# Designing a minibinder for nicotinate-nucleotide adenylyltransferase

The target is nicotinate-nucleotide adenylyltransferase from Flavobacteriaceae.

Target sequence: MRKWMFGLLFIGLASLTFAQDRPKEDVRTVELEGVILTSPNYEYLAEVQDAASSKIVKKLERDAASFDIKESPMYNKIDKAYEVFFSNSKGKIVATYDENGKILSAFEKFGDIVVPDPIRNTVVQAYPDWKMNSNKYLVTYYHDKGAKKVYHFQLEKNNKKKNLKMTWEGLPL

Starting binder: MDYTKVIVVSKGPDGKYIVQLMIKDDDDEDKIYRYSLEIPEGVDKNDIKAVLAWAEEQAEKIIAELRAAQ

Structure prediction before any mutation:
Amino acid sequence: MRKWMFGLLFIGLASLTFAQDRPKEDVRTVELEGVILTSPNYEYLAEVQDAASSKIVKKLERDAASFDIKESPMYNKIDKAYEVFFSNSKGKIVATYDENGKILSAFEKFGDIVVPDPIRNTVVQAYPDWKMNSNKYLVTYYHDKGAKKVYHFQLEKNNKKKNLKMTWEGLPL
Amino acid sequence: MDYTKVIVVSKGPDGKYIVQLMIKDDDDEDKIYRYSLEIPEGVDKNDIKAVLAWAEEQAEKIIAELRAAQ
């Protein structure tokens, strides 16, 4: 089995468990948490991620937020922006990073994901006898404007189809 | 098994696109596979849409091989 594996970030943590001499090693544990808090892209996650969203959406958003363009072999000091494409079985994120690794913008599109209960309940109440055939979830993020989130649904009843567009608040449009 | 595809696109010294592919195993955060993609002669290296479509196709082939090895 020929696999190319790059275990970029995990080696250092394993060596901490036996720091005998505690020169400040309880402190090192706290500092690992602090490093996470200084991520340039925690603001992206704060704007786009929602506890009620599908796990597969949140996972890809975390992948985009944690991506370190500076450690990429493609990184150079000439380019001012880098476009990175993330995708999985349900959708994709196109994120644009500046030279420091901050997400300047991101566009997300997911299909046929688990719909958050507040949004699903709103649709069921408005259209109680309609079947939900499909959904799309779209997110547009700009670092200076925040995020806009939209669900699109196709509903069907007796071979008639209806398309709905709803904001994150789960309101029919 | 589910995989996340990451395609990193940048311009090389000659102004043409260079791509790197990273495939992450969604079920095992320690498994990250990195590939340097050599763009074949039939793909226009100056056309970002063509490069991305080709890279996506390679990623799907690799994922299929990873699944078959399970």

Every structure and outcome here is a computed prediction, not an experimental measurement.

## The binder's sheet

We begin with K5W and I7P in the binder's first strand, where Lys5 and Ile7 make backbone hydrogen bonds with target Ser87 and Phe85. Does this candidate give the target a stronger partner than the starting design?

No, a far weaker one is predicted, with no reliable bound arrangement. Proline lacks a backbone NH and may break the strand pairing, though tryptophan could share the blame. The starting design remains our incumbent, the best so far.

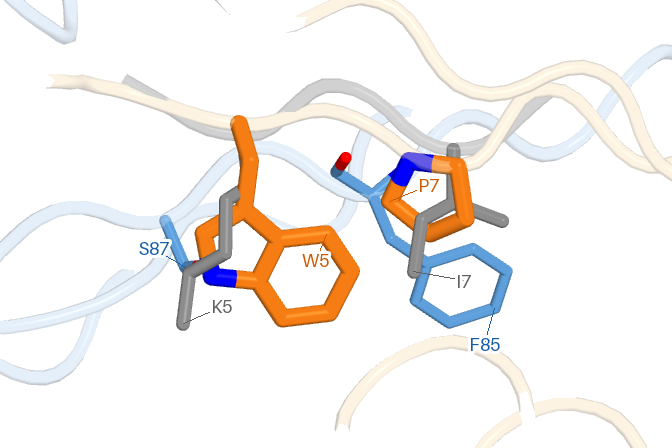
K5W and I7P are overlaid on the earlier pose beside target Phe85 and Ser87, with old side chains gray, new ones orange and target residues blue. Throughout, dashed lines are the polar contacts of just the one model drawn; the discussion ignores those that don't recur across predictions.

In the binder's third strand, Ile32 and Arg34 make no lasting contact with the target. Do I32V and R34S compromise binding?

They don't; they greatly strengthen predicted binding, and both are kept. Neither new residue holds the target, but the binder shifts, bringing its Gln20 against target Pro73. The contacts do not explain so large a gain.

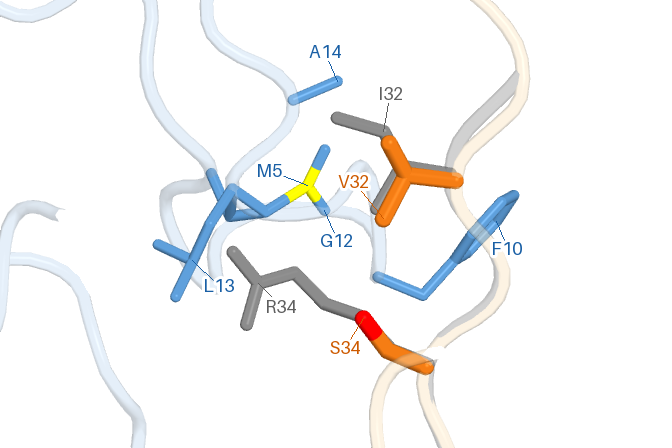
I32V and R34S are shown with target Met5, Phe10, Leu13 and Ala14.

Binder Ser10, in the first strand, rests against target Met74 and hydrogen-bonds to target Asp79. Would S10R be a gain or a loss?

A predicted gain, and we carry it forward. Arginine gives up the Asp79 bond but still lies against Met74 and now hydrogen-bonds to its backbone. A long hydrogen-bond donor seems to suit this target loop.

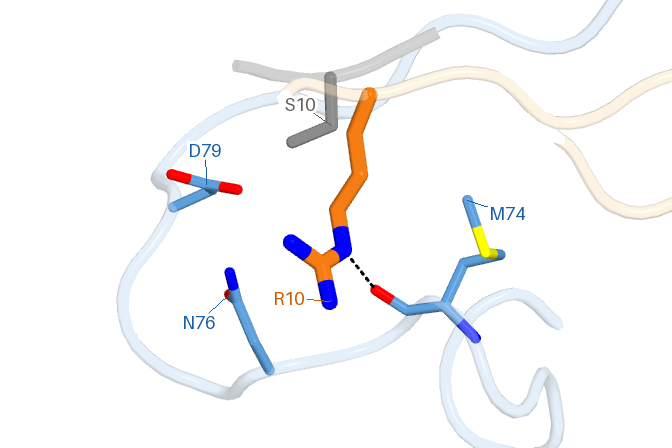
S10R appears with target Met74, Asn76 and Asp79.

## The flanks of the paired strands

Ile48, in the binder's first helix, has no steady partner on the target. Would the I48R candidate outcompete the incumbent?

Yes, it is predicted to, and it takes over. Arg48 forms a salt bridge with target Glu83, which probably gives an idle position a useful job.

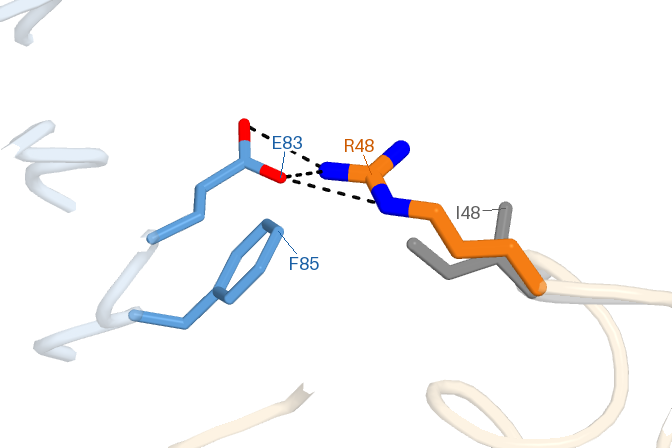
I48R is shown with target Glu83 and Phe85.

Gln20, in the binder's second strand, hydrogen-bonds to target Ser72 and leans on target Pro73 and Met74. Does Q20E leave binding better or worse?

Neither; predicted binding is about equal, so Gln20 stays. Glutamate keeps the packing and loses the hydrogen bond, while binder Val8 picks up target Phe67. The bond may be worth little, or the changes may cancel.

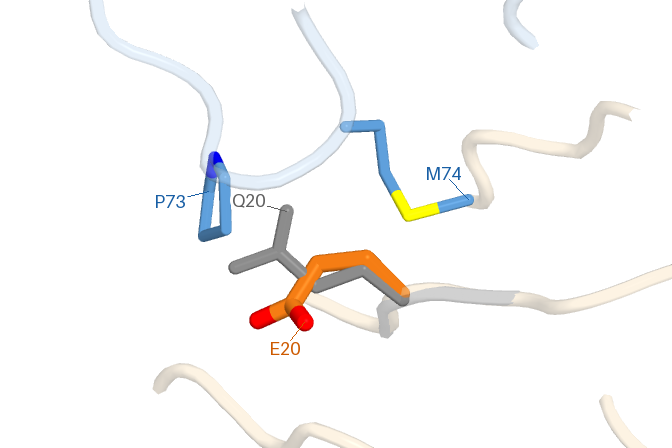
Q20E appears with target Pro73 and Met74.

Binder Thr4, in the first strand, grazes target Lys59, Leu60, Asp63, Ser87 and Asn88, while Leu52, in the binder's helix, sits against target Phe85. What comes of T4S with L52I?

A reduction in predicted binding, and both are dropped. Ser4 grazes most of the same residues and Ile52 still meets Phe85. A lost methyl group or a beta-branched residue in the helix could be responsible; the contacts cannot decide.

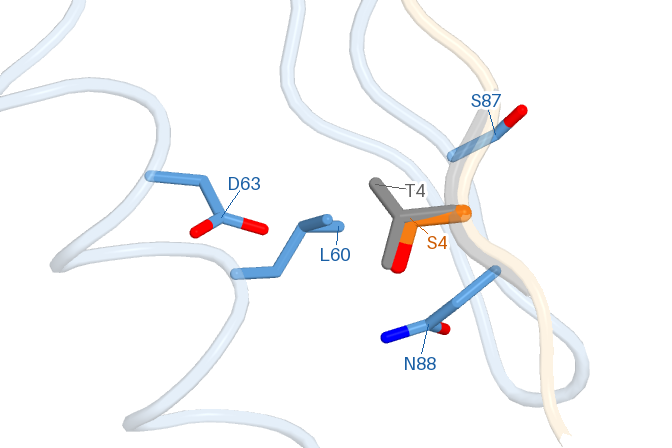
T4S is shown with target Leu60, Asp63, Ser87 and Asn88.

## Loops on both partners

Glu29, in a binder loop, lies near another negative charge, target Asp63. Does E29P give the target a stronger partner?

No, an equivalent one by prediction, and the incumbent stands. Proline removes the charge and makes no lasting contact, suggesting that any repulsion here costs little.

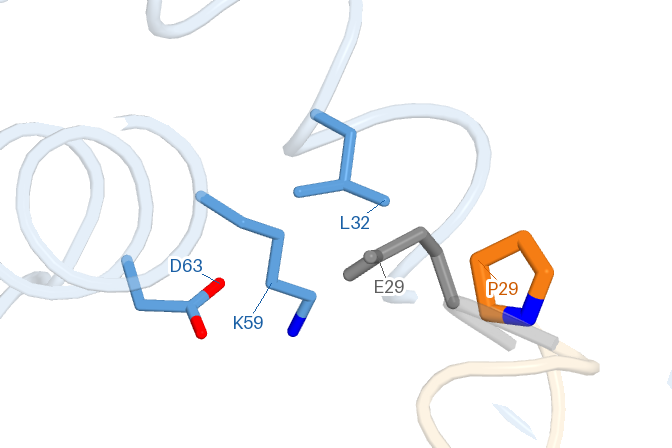
E29P appears with target Leu32, Lys59 and Asp63.

In the incumbent, binder Arg10 bonds to the backbone of target Met74 and touches both that residue and target Asn76. Does R10Q compromise binding?

Yes, predicted binding suffers, so Arg10 stays. Glutamine keeps the backbone bond, adds one to target Asp79, and trades Asn76 for target Tyr82. The backbone bond alone therefore seems insufficient; arginine's reach or charge may matter.

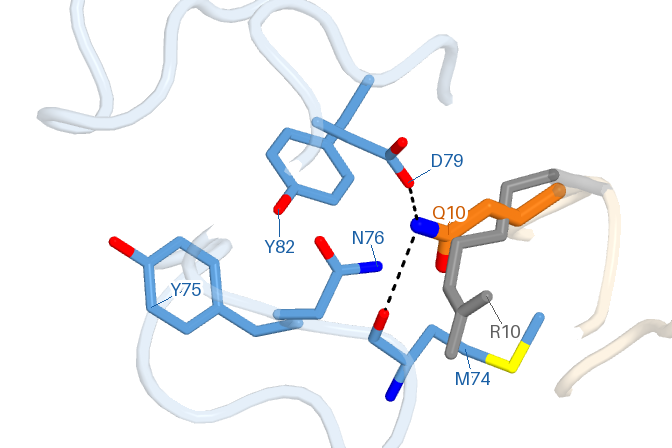
R10Q is shown with target Met74, Asn76, Asp79 and Tyr82.

## The first strand and its neighbours

Binder Lys5 pairs backbones with target Ser87 and nestles against it, while Tyr33, in the binder's third strand, has no regular contact. Would K5R with Y33W be a gain or a loss?

A computed gain, giving a new incumbent. Arg5 retains the backbone bond and Trp33 brushes target Ala14. As the binder resettles, its Asp2 engages target Ser89 and its Thr4 hydrogen-bonds to target Asp63. These indirect contacts may explain the gain, but neither mutation can be credited alone.

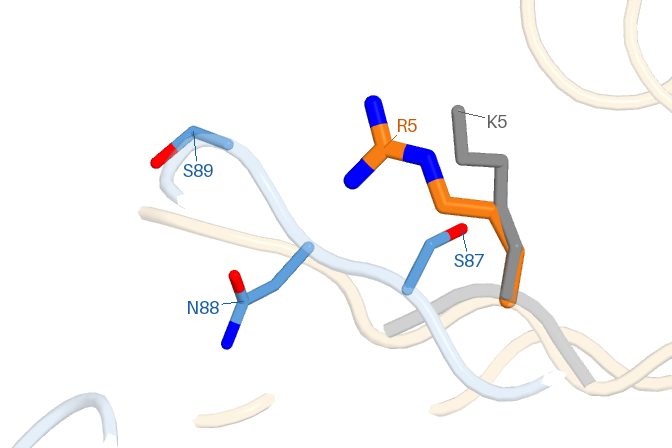
K5R appears with target Ser87, Asn88 and Ser89.

Binder Thr4 now presses against target Leu60 as well as bonding to target Asp63. Would T4N outcompete the incumbent?

No, it is expected to lose by a wide margin, and threonine stays. Asparagine keeps the bond but loses Leu60. Binder Asp2 also parts from target Ser89, and binder Met22 from target Phe67. Threonine's combination of methyl and hydroxyl probably helps seat the whole strand.

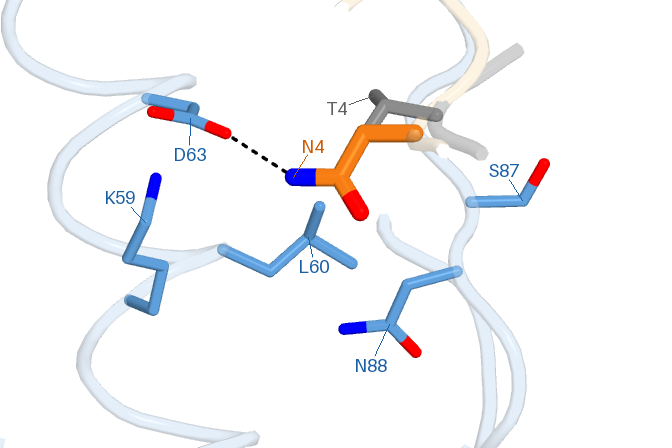
T4N is shown with target Lys59, Leu60 and Asp63.

Binder Ile7 pairs backbones with target Phe85, and Glu56, in the binder's helix, forms a salt bridge with target Lys92. Do I7E and E56D leave binding better or worse?

Worse, as modelled, so neither is kept. Glu7 preserves the backbone bond, but the shorter Asp56 loses Lys92, and binder Asp2 loses target Ser89. The cause could be the missing bridge, or that glutamate suits a strand, and aspartate a helix, less well than the residues they replace.

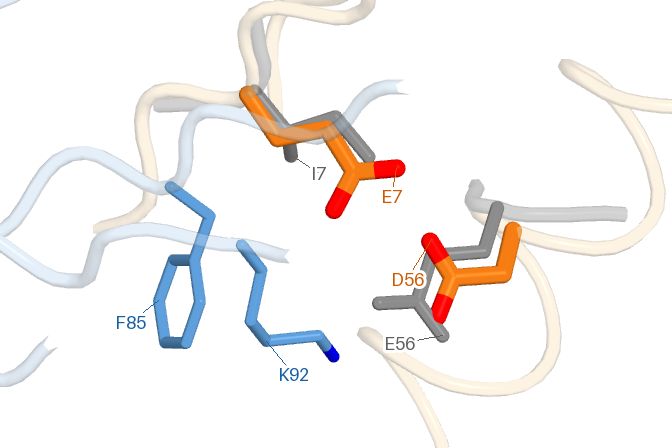
I7E and E56D appear with target Phe85 and Lys92.

## The binder's helix

Binder Arg48 bridges to target Glu83 and also lies against target Phe85. What is the outcome of R48K?

No meaningful shift in predicted binding, and arginine remains. Lysine keeps the bridge but loses Phe85, while binder Val8 gains target Phe67 and binder Val9 pairs backbones with Glu83. Positive charge looks like the main requirement.

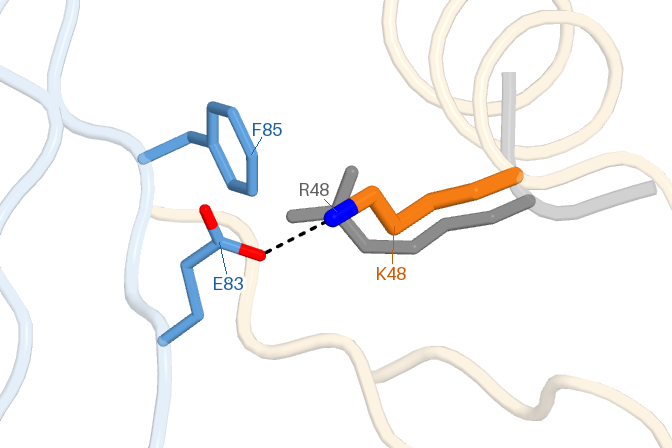
R48K is shown with target Glu83 and Phe85.

Now take E56Q alone, which neutralizes the binder's salt-bridge partner for target Lys92. Does the target get a stronger partner?

No, the prediction is a tie, so Glu56 stays. Glutamine makes no steady contact, which suggests the bridge is dispensable. The loss with I7E and E56D then more likely reflects Glu7, or something particular to aspartate.

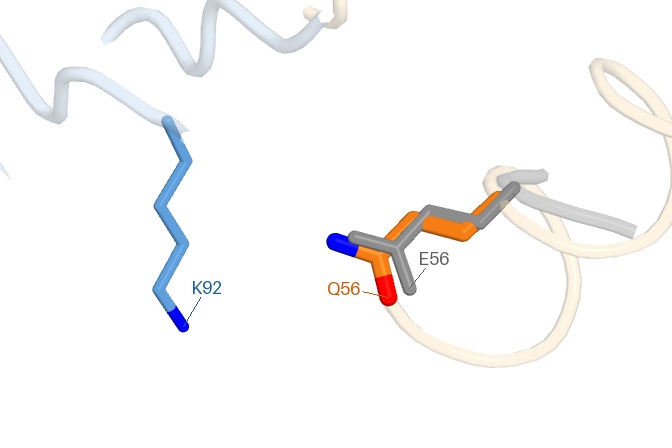
E56Q appears with target Lys92.

## Around the target's Met74

Return to binder Arg10, with its bond to the target's Met74 backbone and its contact with target Asn76. Does R10M compromise binding?

Yes, modelled binding weakens, and the candidate is set aside. Methionine touches target Met74 and Tyr82 but loses both the bond and Asn76. Serine, glutamine and methionine all trail arginine, suggesting a preference for a long, positively charged donor.

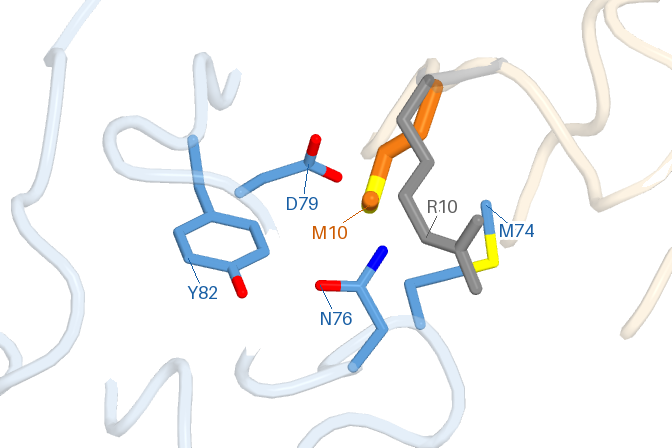
R10M is shown with target Met74, Asn76, Asp79 and Tyr82.

Asp2, in the binder's opening loop, hydrogen-bonds to the side chain and backbone of target Ser89. Val8, in its first strand, fits against target Met74 and Val84. Would D2P with V8L be a gain or a loss?

A large predicted loss, and the incumbent holds. Pro2 lets go of Ser89, while Leu8 keeps its partners and adds target Phe67. Binder Thr4 and Glu56 lose their links to target Asp63 and Lys92. Proline may unmoor the chain's end, or the bulkier leucine may displace the strand.

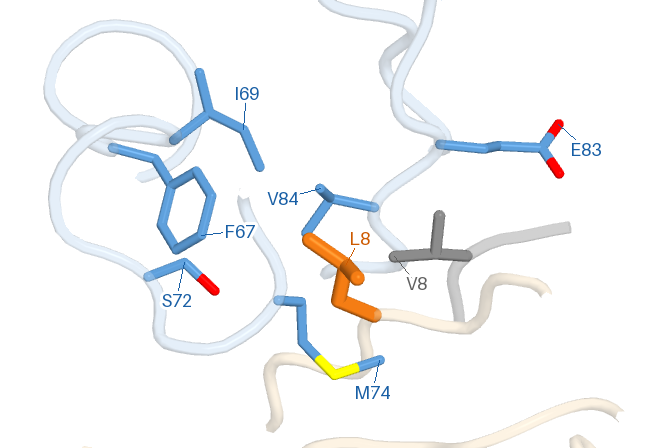
V8L appears with target Phe67, Met74 and Val84.

Next door, binder Val9 only skims target Glu83 and Phe85. Would V9A outcompete the incumbent?

Plausibly not; they are evenly matched in prediction, so valine stays. Alanine lightly touches target Met74 and Glu83, and binder Arg48 slips off Phe85. Valine's extra bulk seems to contribute little.

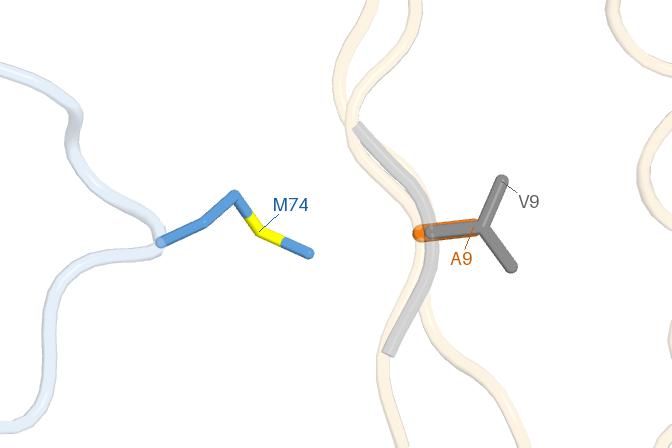
V9A is shown with target Met74.

## The whole interface

The best design carries K5R, S10R, I32V, Y33W, R34S and I48R, and is predicted to bind far better than the start.

Final binder: MDYTRVIVVRKGPDGKYIVQLMIKDDDDEDKVWSYSLEIPEGVDKNDRKAVLAWAEEQAEKIIAELRAAQ

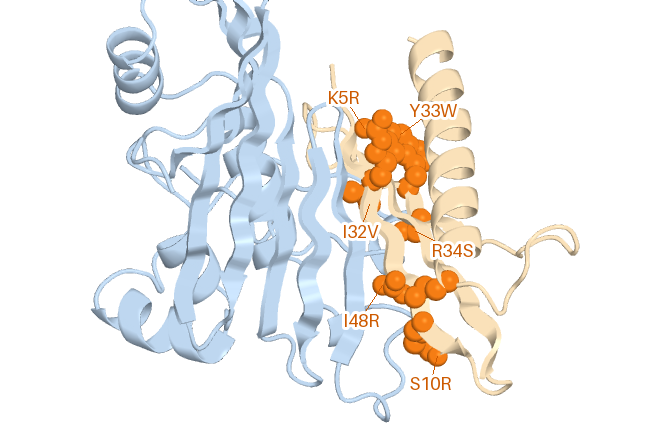
The final complex has the target in pale blue, the binder in pale orange and the side chains that differ from the start as orange spheres.

What does this target want? The predictions favor a binder strand whose positions 5 and 7 pair backbones with target Ser87 and Phe85. Around it, hydrophobic binder residues Val6, Val8, Ile18, Met22 and Leu52 cover target Phe67, Met74, Val84, Phe85 and Phe86, though none of these is varied alone.

They also favor threonine at binder position 4 for target Leu60 and Asp63, arginine at 10 for the target's Met74 loop, and a positive charge at 48 for target Glu83. A hydrogen-bonding residue at 2 may help hold target Ser89. Binder positions 9, 20, 29 and 56 each tolerate a substitution, and the third strand can matter even without steady contact.

The predictions argue against asparagine at binder position 4 and the neutral residues tried at 10. On the weaker evidence of paired mutations, they also discourage proline at 2 or 7, glutamate at 7, and extra bulk at 8.